Scientist: This site mixes nonpolar patches with charged side chains and exposed loop backbone. How does a binder cover the former while satisfying the polar groups it buries? The target is a rhodanese domain-containing protein from an Acidimicrobiia bacterium, and the binder is a nanobody, with both chains numbered sequentially.

Target: MLSEARGRIPRWSPTEAREAQQNGAILIDARDSGDIEREGSIPGSVVIPLSVLEWRIDPTSPFKLDELVDSAGPLIVVCNDGYSSSLAAARLRELGRFDAGDLIGGFRAWKLDGLPVD

Starting nanobody: QVQLVESGGGLAQAGGSLRLSCAASGRGFEAYLTAWFRQPPGKEREFVAAGNWSGSRIYYADSVKGRFTISRDNAKNTVYLQMNSLKPEDTAVYYCAALPFDKGFSANSVAYWGQGTQVTVSS

Computed backbone of the complex, before any changes:
């Protein structure tokens, strides 16, 4: 399941994701609020719990977020360590969002690489 | 590191049609618009069309709007340019390009170029 999902999605190192963000990609922080409070957040990311992610991105949903549906760049899903985000990105691709991918190593790898944190 | 390979160029009569293909590969191509530029004989490269991989952003130069259509096949990582109602003025080398978002449609902003494919439209 995980290896199959990772074979079907774009996967971004933290440095690649930071560069992509500056070029119009949207980082989706799917971590729970407790983890965000304890460890920090990625500046400019959009916080969306995994439980509602599909509803926010599906263009037919009455709960969609236009900035995600109409984003110029790809969606990059972020979890703590880069496991649940891979499955989430694969599900977004099954729903037709073919540019959806995830962050290799999750938020913790982003922070360890010294990238900006709020 | 992004690689772009064009195909589908050739000879057409005025009023005819051609479809160009651009196959994308390598890491990070999804972070770019996939764009078509063209270089007419003796002229500089000019923007033709661009699209993102989600399909939510599609752009055309005024000179081709209504005649050309950009589309994609995400399973094949391929972008198409359907060129209808061709005119002799459309004669050019057509280039696929990876273009950063929100930096305009200048050839100077292109991060990666394909090798180009010749399109010739005879009257």
């Amino acid at each position: 399941m995980l290896s199959e999902a990772r074979g079907r999605i774009p996967r971004w190192s933290p440095t690649e994701a930071r560069e992509a963000q500056q070029n119009g990609a949207i980082l989706i922080d799917a971590r729970d609020s407790g983890d965000i409070e304890r460890e920090g957040s990625i500046p400019g990311s959009v916080v969306i719990p995994l439980s509602v992610l599909e509803w926010r991105i599906d263009p037919t949903s009455p709960f969609k977020l236009d900035e995600l549906v109409d984003s110029a760049g790809p969606l990059i899903v972020v979890c703590n360590d880069g496991y649940s985000s891979s499955l989430a990105a694969a599900r977004l691709r099954e729903l037709g969002r073919f540019d959806a991918g995830d962050l290799i190593g999750g938020f913790r790898a982003w922070k360890l690489d010294g990238l900006p944190v709020d | 590191q992004v690689q772009l390979v064009e195909s589908g160029g050739g000879l057409a009569q005025a009023g005819g049609s051609l479809r160009l293909s651009c196959a994308a590969s390598g890491r990070g191509f999804e972070a770019y618009l996939t764009a078509w530029f063209r270089q007419p004989p003796g002229k500089e490269r000019e923007f033709v069309a661009a699209g993102n991989w989600s399909g939510s952003r599609i752009y055309y130069a005024d000179s081709v709007k209504g005649r050309f259509t950009i589309s994609r096949d995400n399973a094949k990582n391929t972008v198409y340019l359907q060129m209808n109602s061709l005119k002799p003025e459309d004669t050019a080398v057509y280039y696929c390009a990876a273009l950063p978002f929100d930096k305009g449609f200048s050839a100077n902003s292109v991060a990666y170029w394909g090798q180009g494919t010749q399109v010739t439209v005879s009257s």

Colleague: Every structure and outcome here is computed rather than measured. Each mutant is built on, and compared with, the best design so far, the incumbent.

Scientist: Is F101W, in CDR3, an upgrade?

Colleague: No, a predicted downgrade. F101 rests against the target's N23, A72 and G73. With tryptophan, no reliable binding arrangement emerges, so the larger ring may fit poorly in this setting.

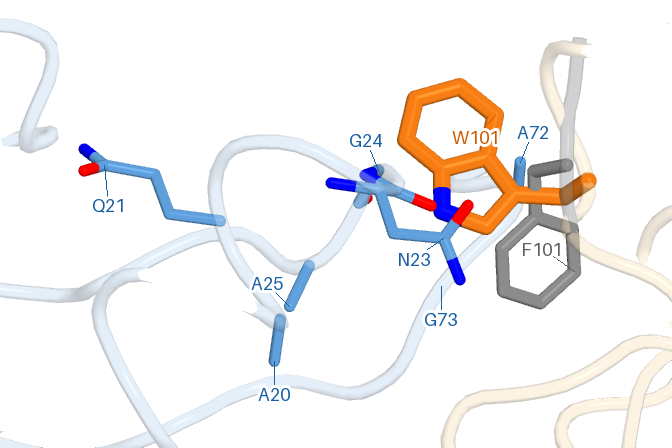
F101W on the earlier pose near target N23, A72 and G73, with the old side chain gray, the new orange and target residues blue. Each close-up shows one of several predicted models, with close polar atoms joined by dashes; only those that persist from model to model count as bonds in the text.

Scientist: Is S54D with R57N, both in CDR2, likely to strengthen binding?

Colleague: No, the pair is predicted to weaken it. R57 hydrogen-bonds to the target's D70 backbone and lies against A72, while S54 grazes S71, R97 and D99. The mutant's placement is uncertain. Removing a positive charge and adding a negative one near target aspartates could be costly.

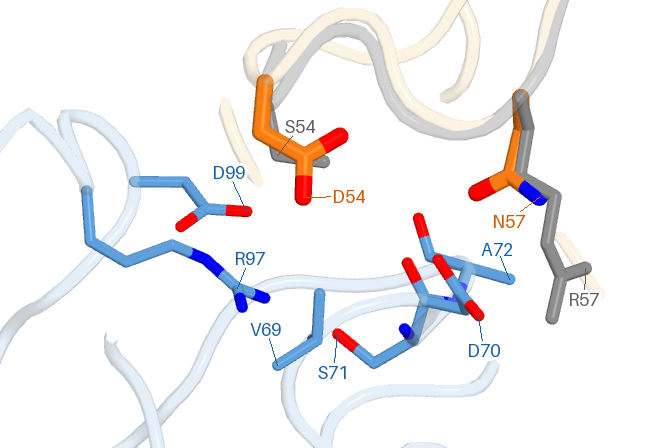
S54D and R57N on the earlier pose, near target D70, A72 and D99.

Scientist: Does S54D with A31V, in CDR1, outperform the incumbent?

Colleague: No, it underperforms in the prediction, with no dependable docking. A31 sits against the target's W12, where valine may be too bulky. Both S54D mutants fall behind, but neither isolates that mutation.

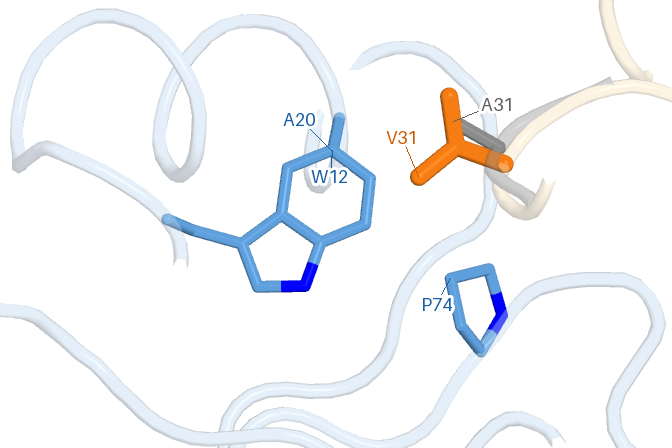
A31V on the earlier pose, near target W12 and P74.

Scientist: If we swap in Y32D, in CDR1, does the binder hold on differently?

Colleague: Yes, it is predicted to lose hold, and its position becomes unclear. Y32 only brushes the target's N23, so the contacts explain little. The ring might support the binder's own loops.

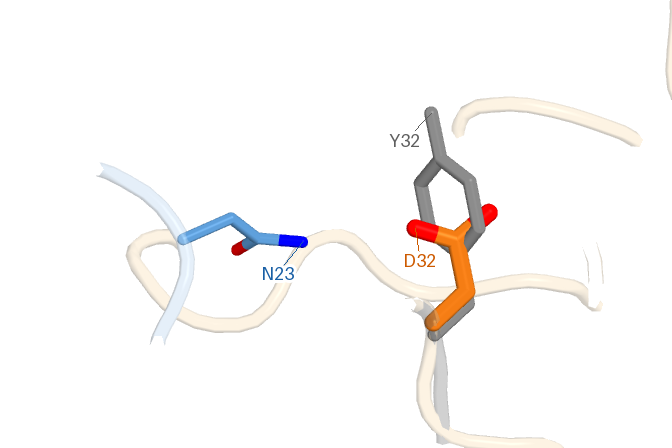
Y32D on the earlier pose, beside target N23.

Scientist: Does D102Y, in CDR3, enhance binding?

Colleague: Yes, it enhances predicted binding and becomes the incumbent. D102 has no lasting contact, whereas tyrosine lies against the target's E19 and N23 and hydrogen-bonds to E19. A neutral ring plausibly suits a glutamate neighbor better than another acid does. The binder's E30 also gains contact with target F98, and its A31 with target P10.

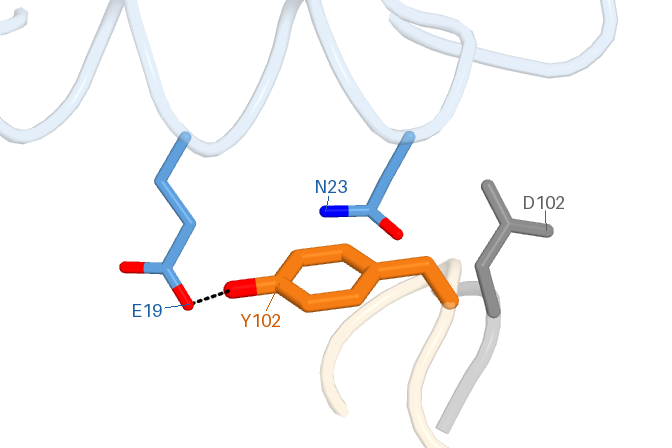
D102Y near target E19 and N23, with the old binder laid onto the new pose.

Scientist: Should E30W, in CDR1, bind worse than the incumbent?

Colleague: Yes, far worse by prediction. E30 forms a salt bridge with the target's R93 and touches F98. Tryptophan removes the charge and adds bulk, either of which could explain why no convincing complex appears.

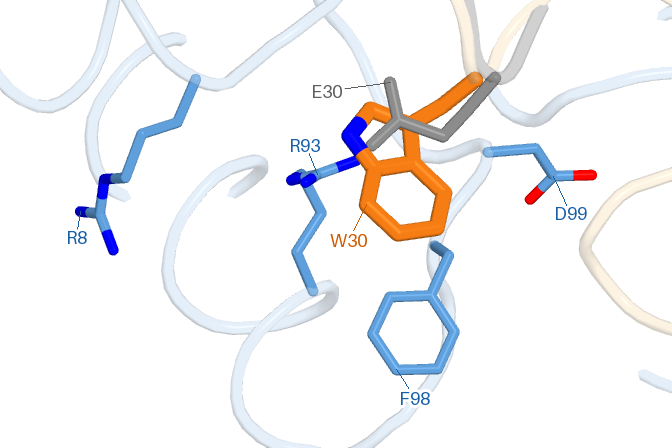
E30W near target R93 and F98.

Scientist: With Y102 in place, is F101W an upgrade?

Colleague: Yes, a predicted upgrade, and we carry it forward. Here F101 touches the target's A20, N23, G24, A25, G73 and P74. Tryptophan trades G24 and A25 for W12 and A72, and hydrogen-bonds to the N23 backbone, which phenylalanine's ring cannot do. The binder's S54 gains hydrogen bonds to the target's G96 and F98 backbone, although Y102 loses E19. Only D102Y separates this from the earlier attempt, so it may seat the loop in a way that accommodates tryptophan.

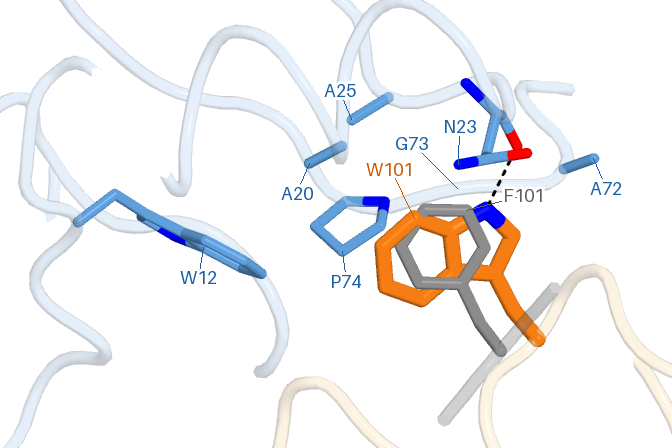
F101W among target W12, A20, N23, A72 and P74.

Scientist: Is F29L, in CDR1, likely to strengthen binding?

Colleague: No, it is predicted to be neutral, so F29 stays. Neither side chain keeps contact with the target, which probably explains the tolerance.

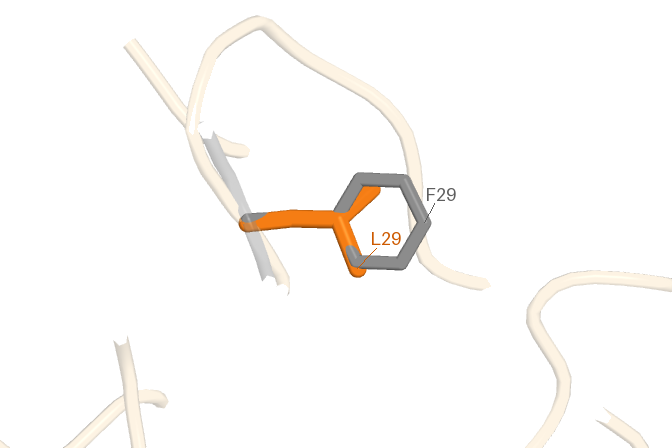
F29L, with no target residue close enough to draw.

Scientist: Does G28V, next door, outperform the incumbent?

Colleague: No, it is expected to underperform badly. G28 skims the target's P10, and valine makes no stable contact. The binder's A31 gains target P74 and its W53 gains R97 and F98, but S54 loses its backbone hydrogen bonds and W101 loses A72. Valine's branching close to the backbone may distort the loop and shift the binder.

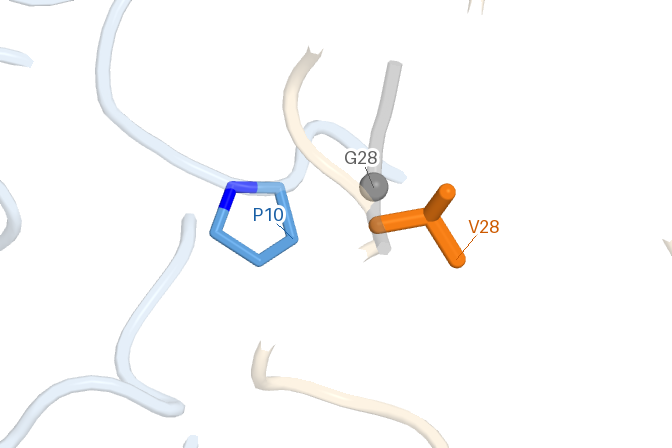
G28V beside target P10.

Scientist: If we swap in S54H and W101D, does the grip change?

Colleague: Yes, the predicted hold drops sharply, leaving no trustworthy pose. Histidine replaces the small hydroxyl that bonds to the target's G96 and F98 backbone, while aspartate puts a charge where a large ring nestles. Either could be responsible.

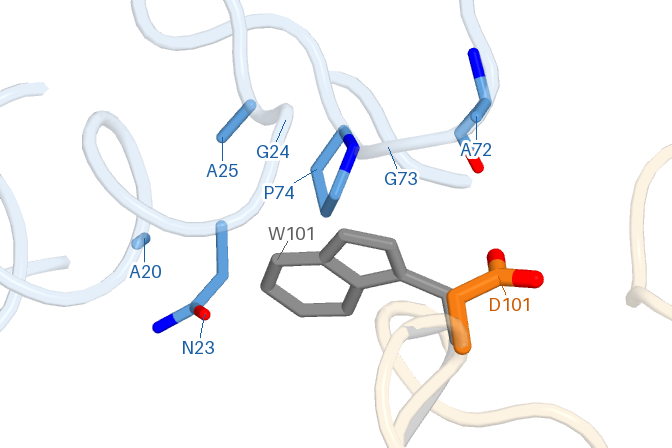
W101D on the earlier pose, near target A20, N23 and P74.

Scientist: Does A31Y with Y102Q enhance binding?

Colleague: No, it greatly reduces predicted binding, and the docking is unresolved. A31 fits against the target's P10 and W12, where tyrosine may crowd, and glutamine removes the ring lying on N23. Their effects cannot be separated.

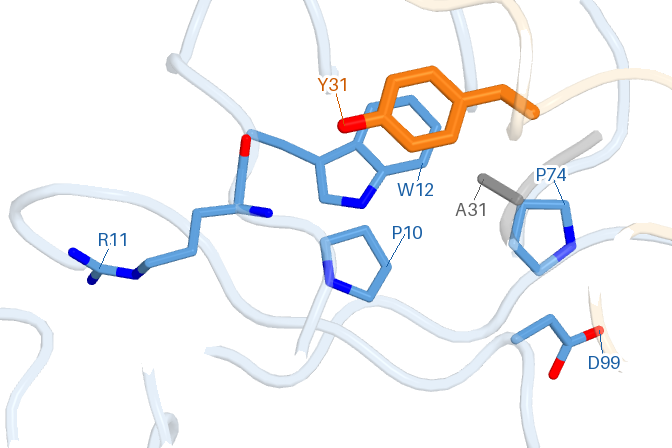
A31Y near target P10, W12 and P74.

Scientist: Should G28N with K103R, in CDR3, bind worse than the incumbent?

Colleague: No, it should bind far better by prediction, and both mutations are kept. Where glycine merely skims the target's P10, asparagine settles against it and hydrogen-bonds to the R11 backbone. The binder's R27 gains a salt bridge with target E16, E30 gains P10, and A31 trades P10 for P74. Neither K103 nor R103 has a persistent target contact, so N28 is the likelier contributor, though it is not tested alone.

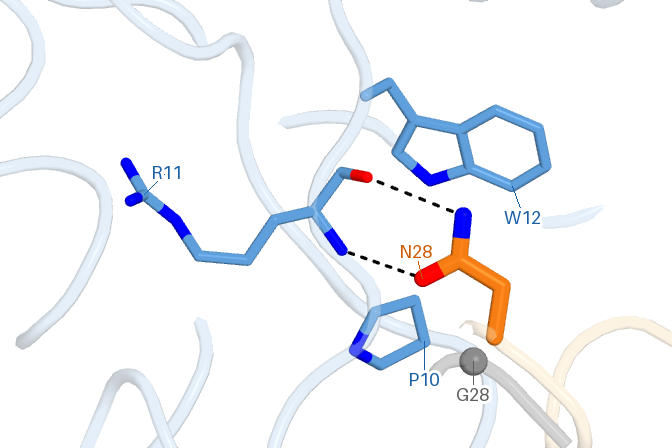
G28N beside target P10, R11 and W12.

Scientist: Is A31M an upgrade?

Colleague: No, a large predicted downgrade. Alanine touches the target's W12 and P74, while methionine keeps only W12. The space seems to suit a methyl group, consistent with the valine and tyrosine mutants.

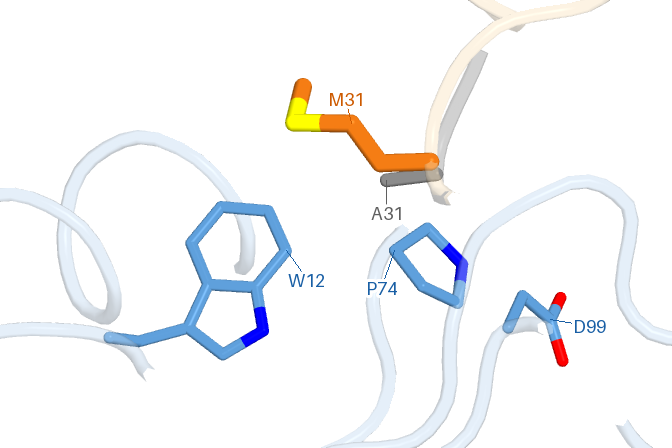
A31M near target W12 and P74.

Scientist: Is R27V, in CDR1, with W101V likely to strengthen binding?

Colleague: No, it is expected to weaken it greatly, with no clear placement. R27 bonds to the target's R11 backbone and pairs with E16, and W101 provides broad contact. Short, nonpolar valines probably replace neither role, but the blame cannot be divided.

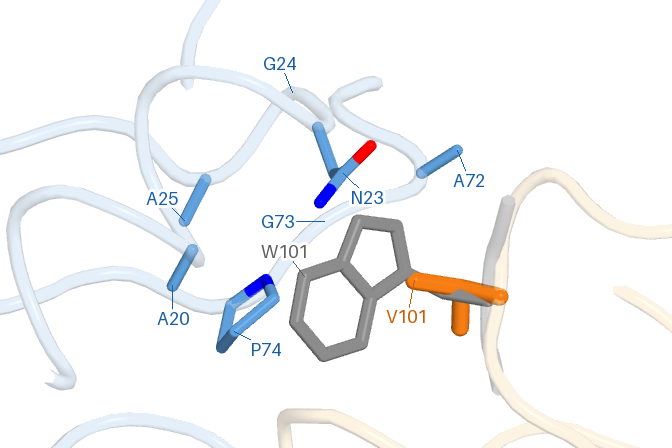
W101V on the earlier pose, near target A20, N23 and P74.

Scientist: Does N28D outperform the incumbent?

Colleague: No, it falls far short in the prediction, and its pose is doubtful. Aspartate has nearly asparagine's shape but is charged and lacks its amide donor, which may be what the target's R11 backbone needs.

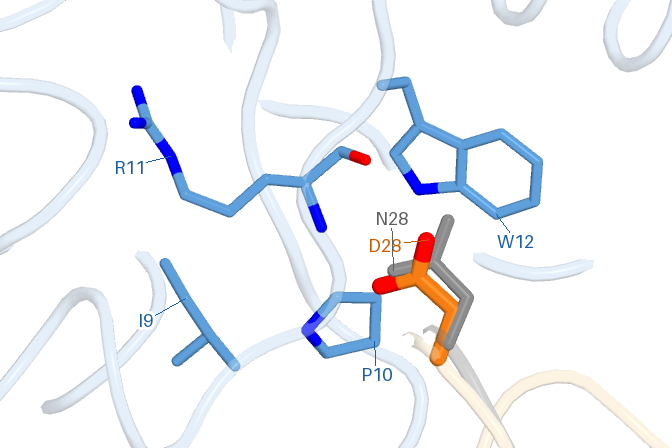
N28D on the earlier pose, near target P10 and R11.

Scientist: If we swap in W101I, does the binder hold on differently?

Colleague: Yes, it loses much of its predicted hold and finds no settled position. Isoleucine is hydrophobic, but presumably cannot span the target's W12, A20 and P74, and its side chain offers N23 no hydrogen bond.

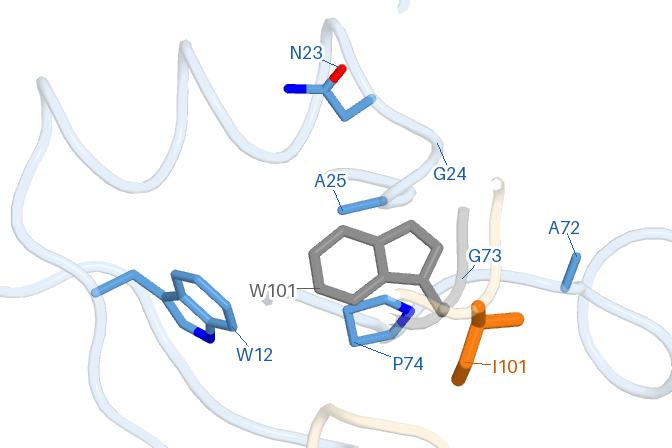
W101I near target W12, N23 and P74.

Scientist: Does the reversion W101F enhance binding?

Colleague: No, it strongly reduces predicted binding. Phenylalanine regains the target's G24 and A25 but loses W12, A72 and the N23 hydrogen bond. The binder's E30 also loses P10, and A31 loses P74. In this background, an aromatic ring alone appears insufficient.

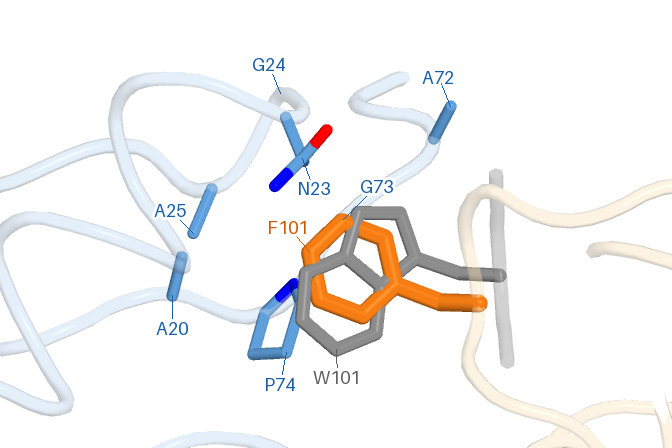
W101F near target N23, G24, A25 and P74.

Scientist: Which design comes out best overall?

Colleague: The one carrying G28N, F101W, D102Y and K103R. It is predicted to bind far better than the start, with a confidently modelled interface.

Final nanobody: QVQLVESGGGLAQAGGSLRLSCAASGRNFEAYLTAWFRQPPGKEREFVAAGNWSGSRIYYADSVKGRFTISRDNAKNTVYLQMNSLKPEDTAVYYCAALPWYRGFSANSVAYWGQGTQVTVSS

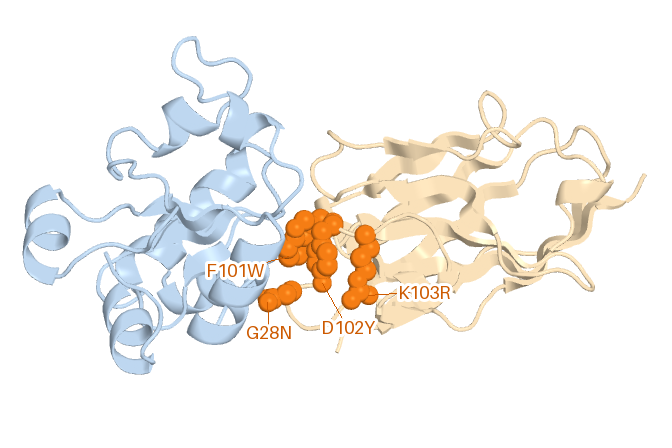
The final complex, with the target pale blue, the binder pale orange and side chains that differ from the start as orange spheres.

Scientist: So what does this target want from a binder?

Colleague: The predictions favor tryptophan at binder position 101, covering the target's W12, A20 and A72 to P74 and bonding to the N23 backbone, provided Y102 sits beside it. In CDR1, they favor a neutral amide at 28 for the R11 backbone, little bulk at 31, and R27 and E30 to pair with target E16 and R93. The binder's S54 and R57 bond to target backbone and its framework N74 touches F98, though none is tested alone. Position 29 tolerates leucine. The predictions argue against valine or aspartate at 28, tryptophan at 30, larger side chains at 31, aspartate at 32, and shrinking 101 once Y102 is present.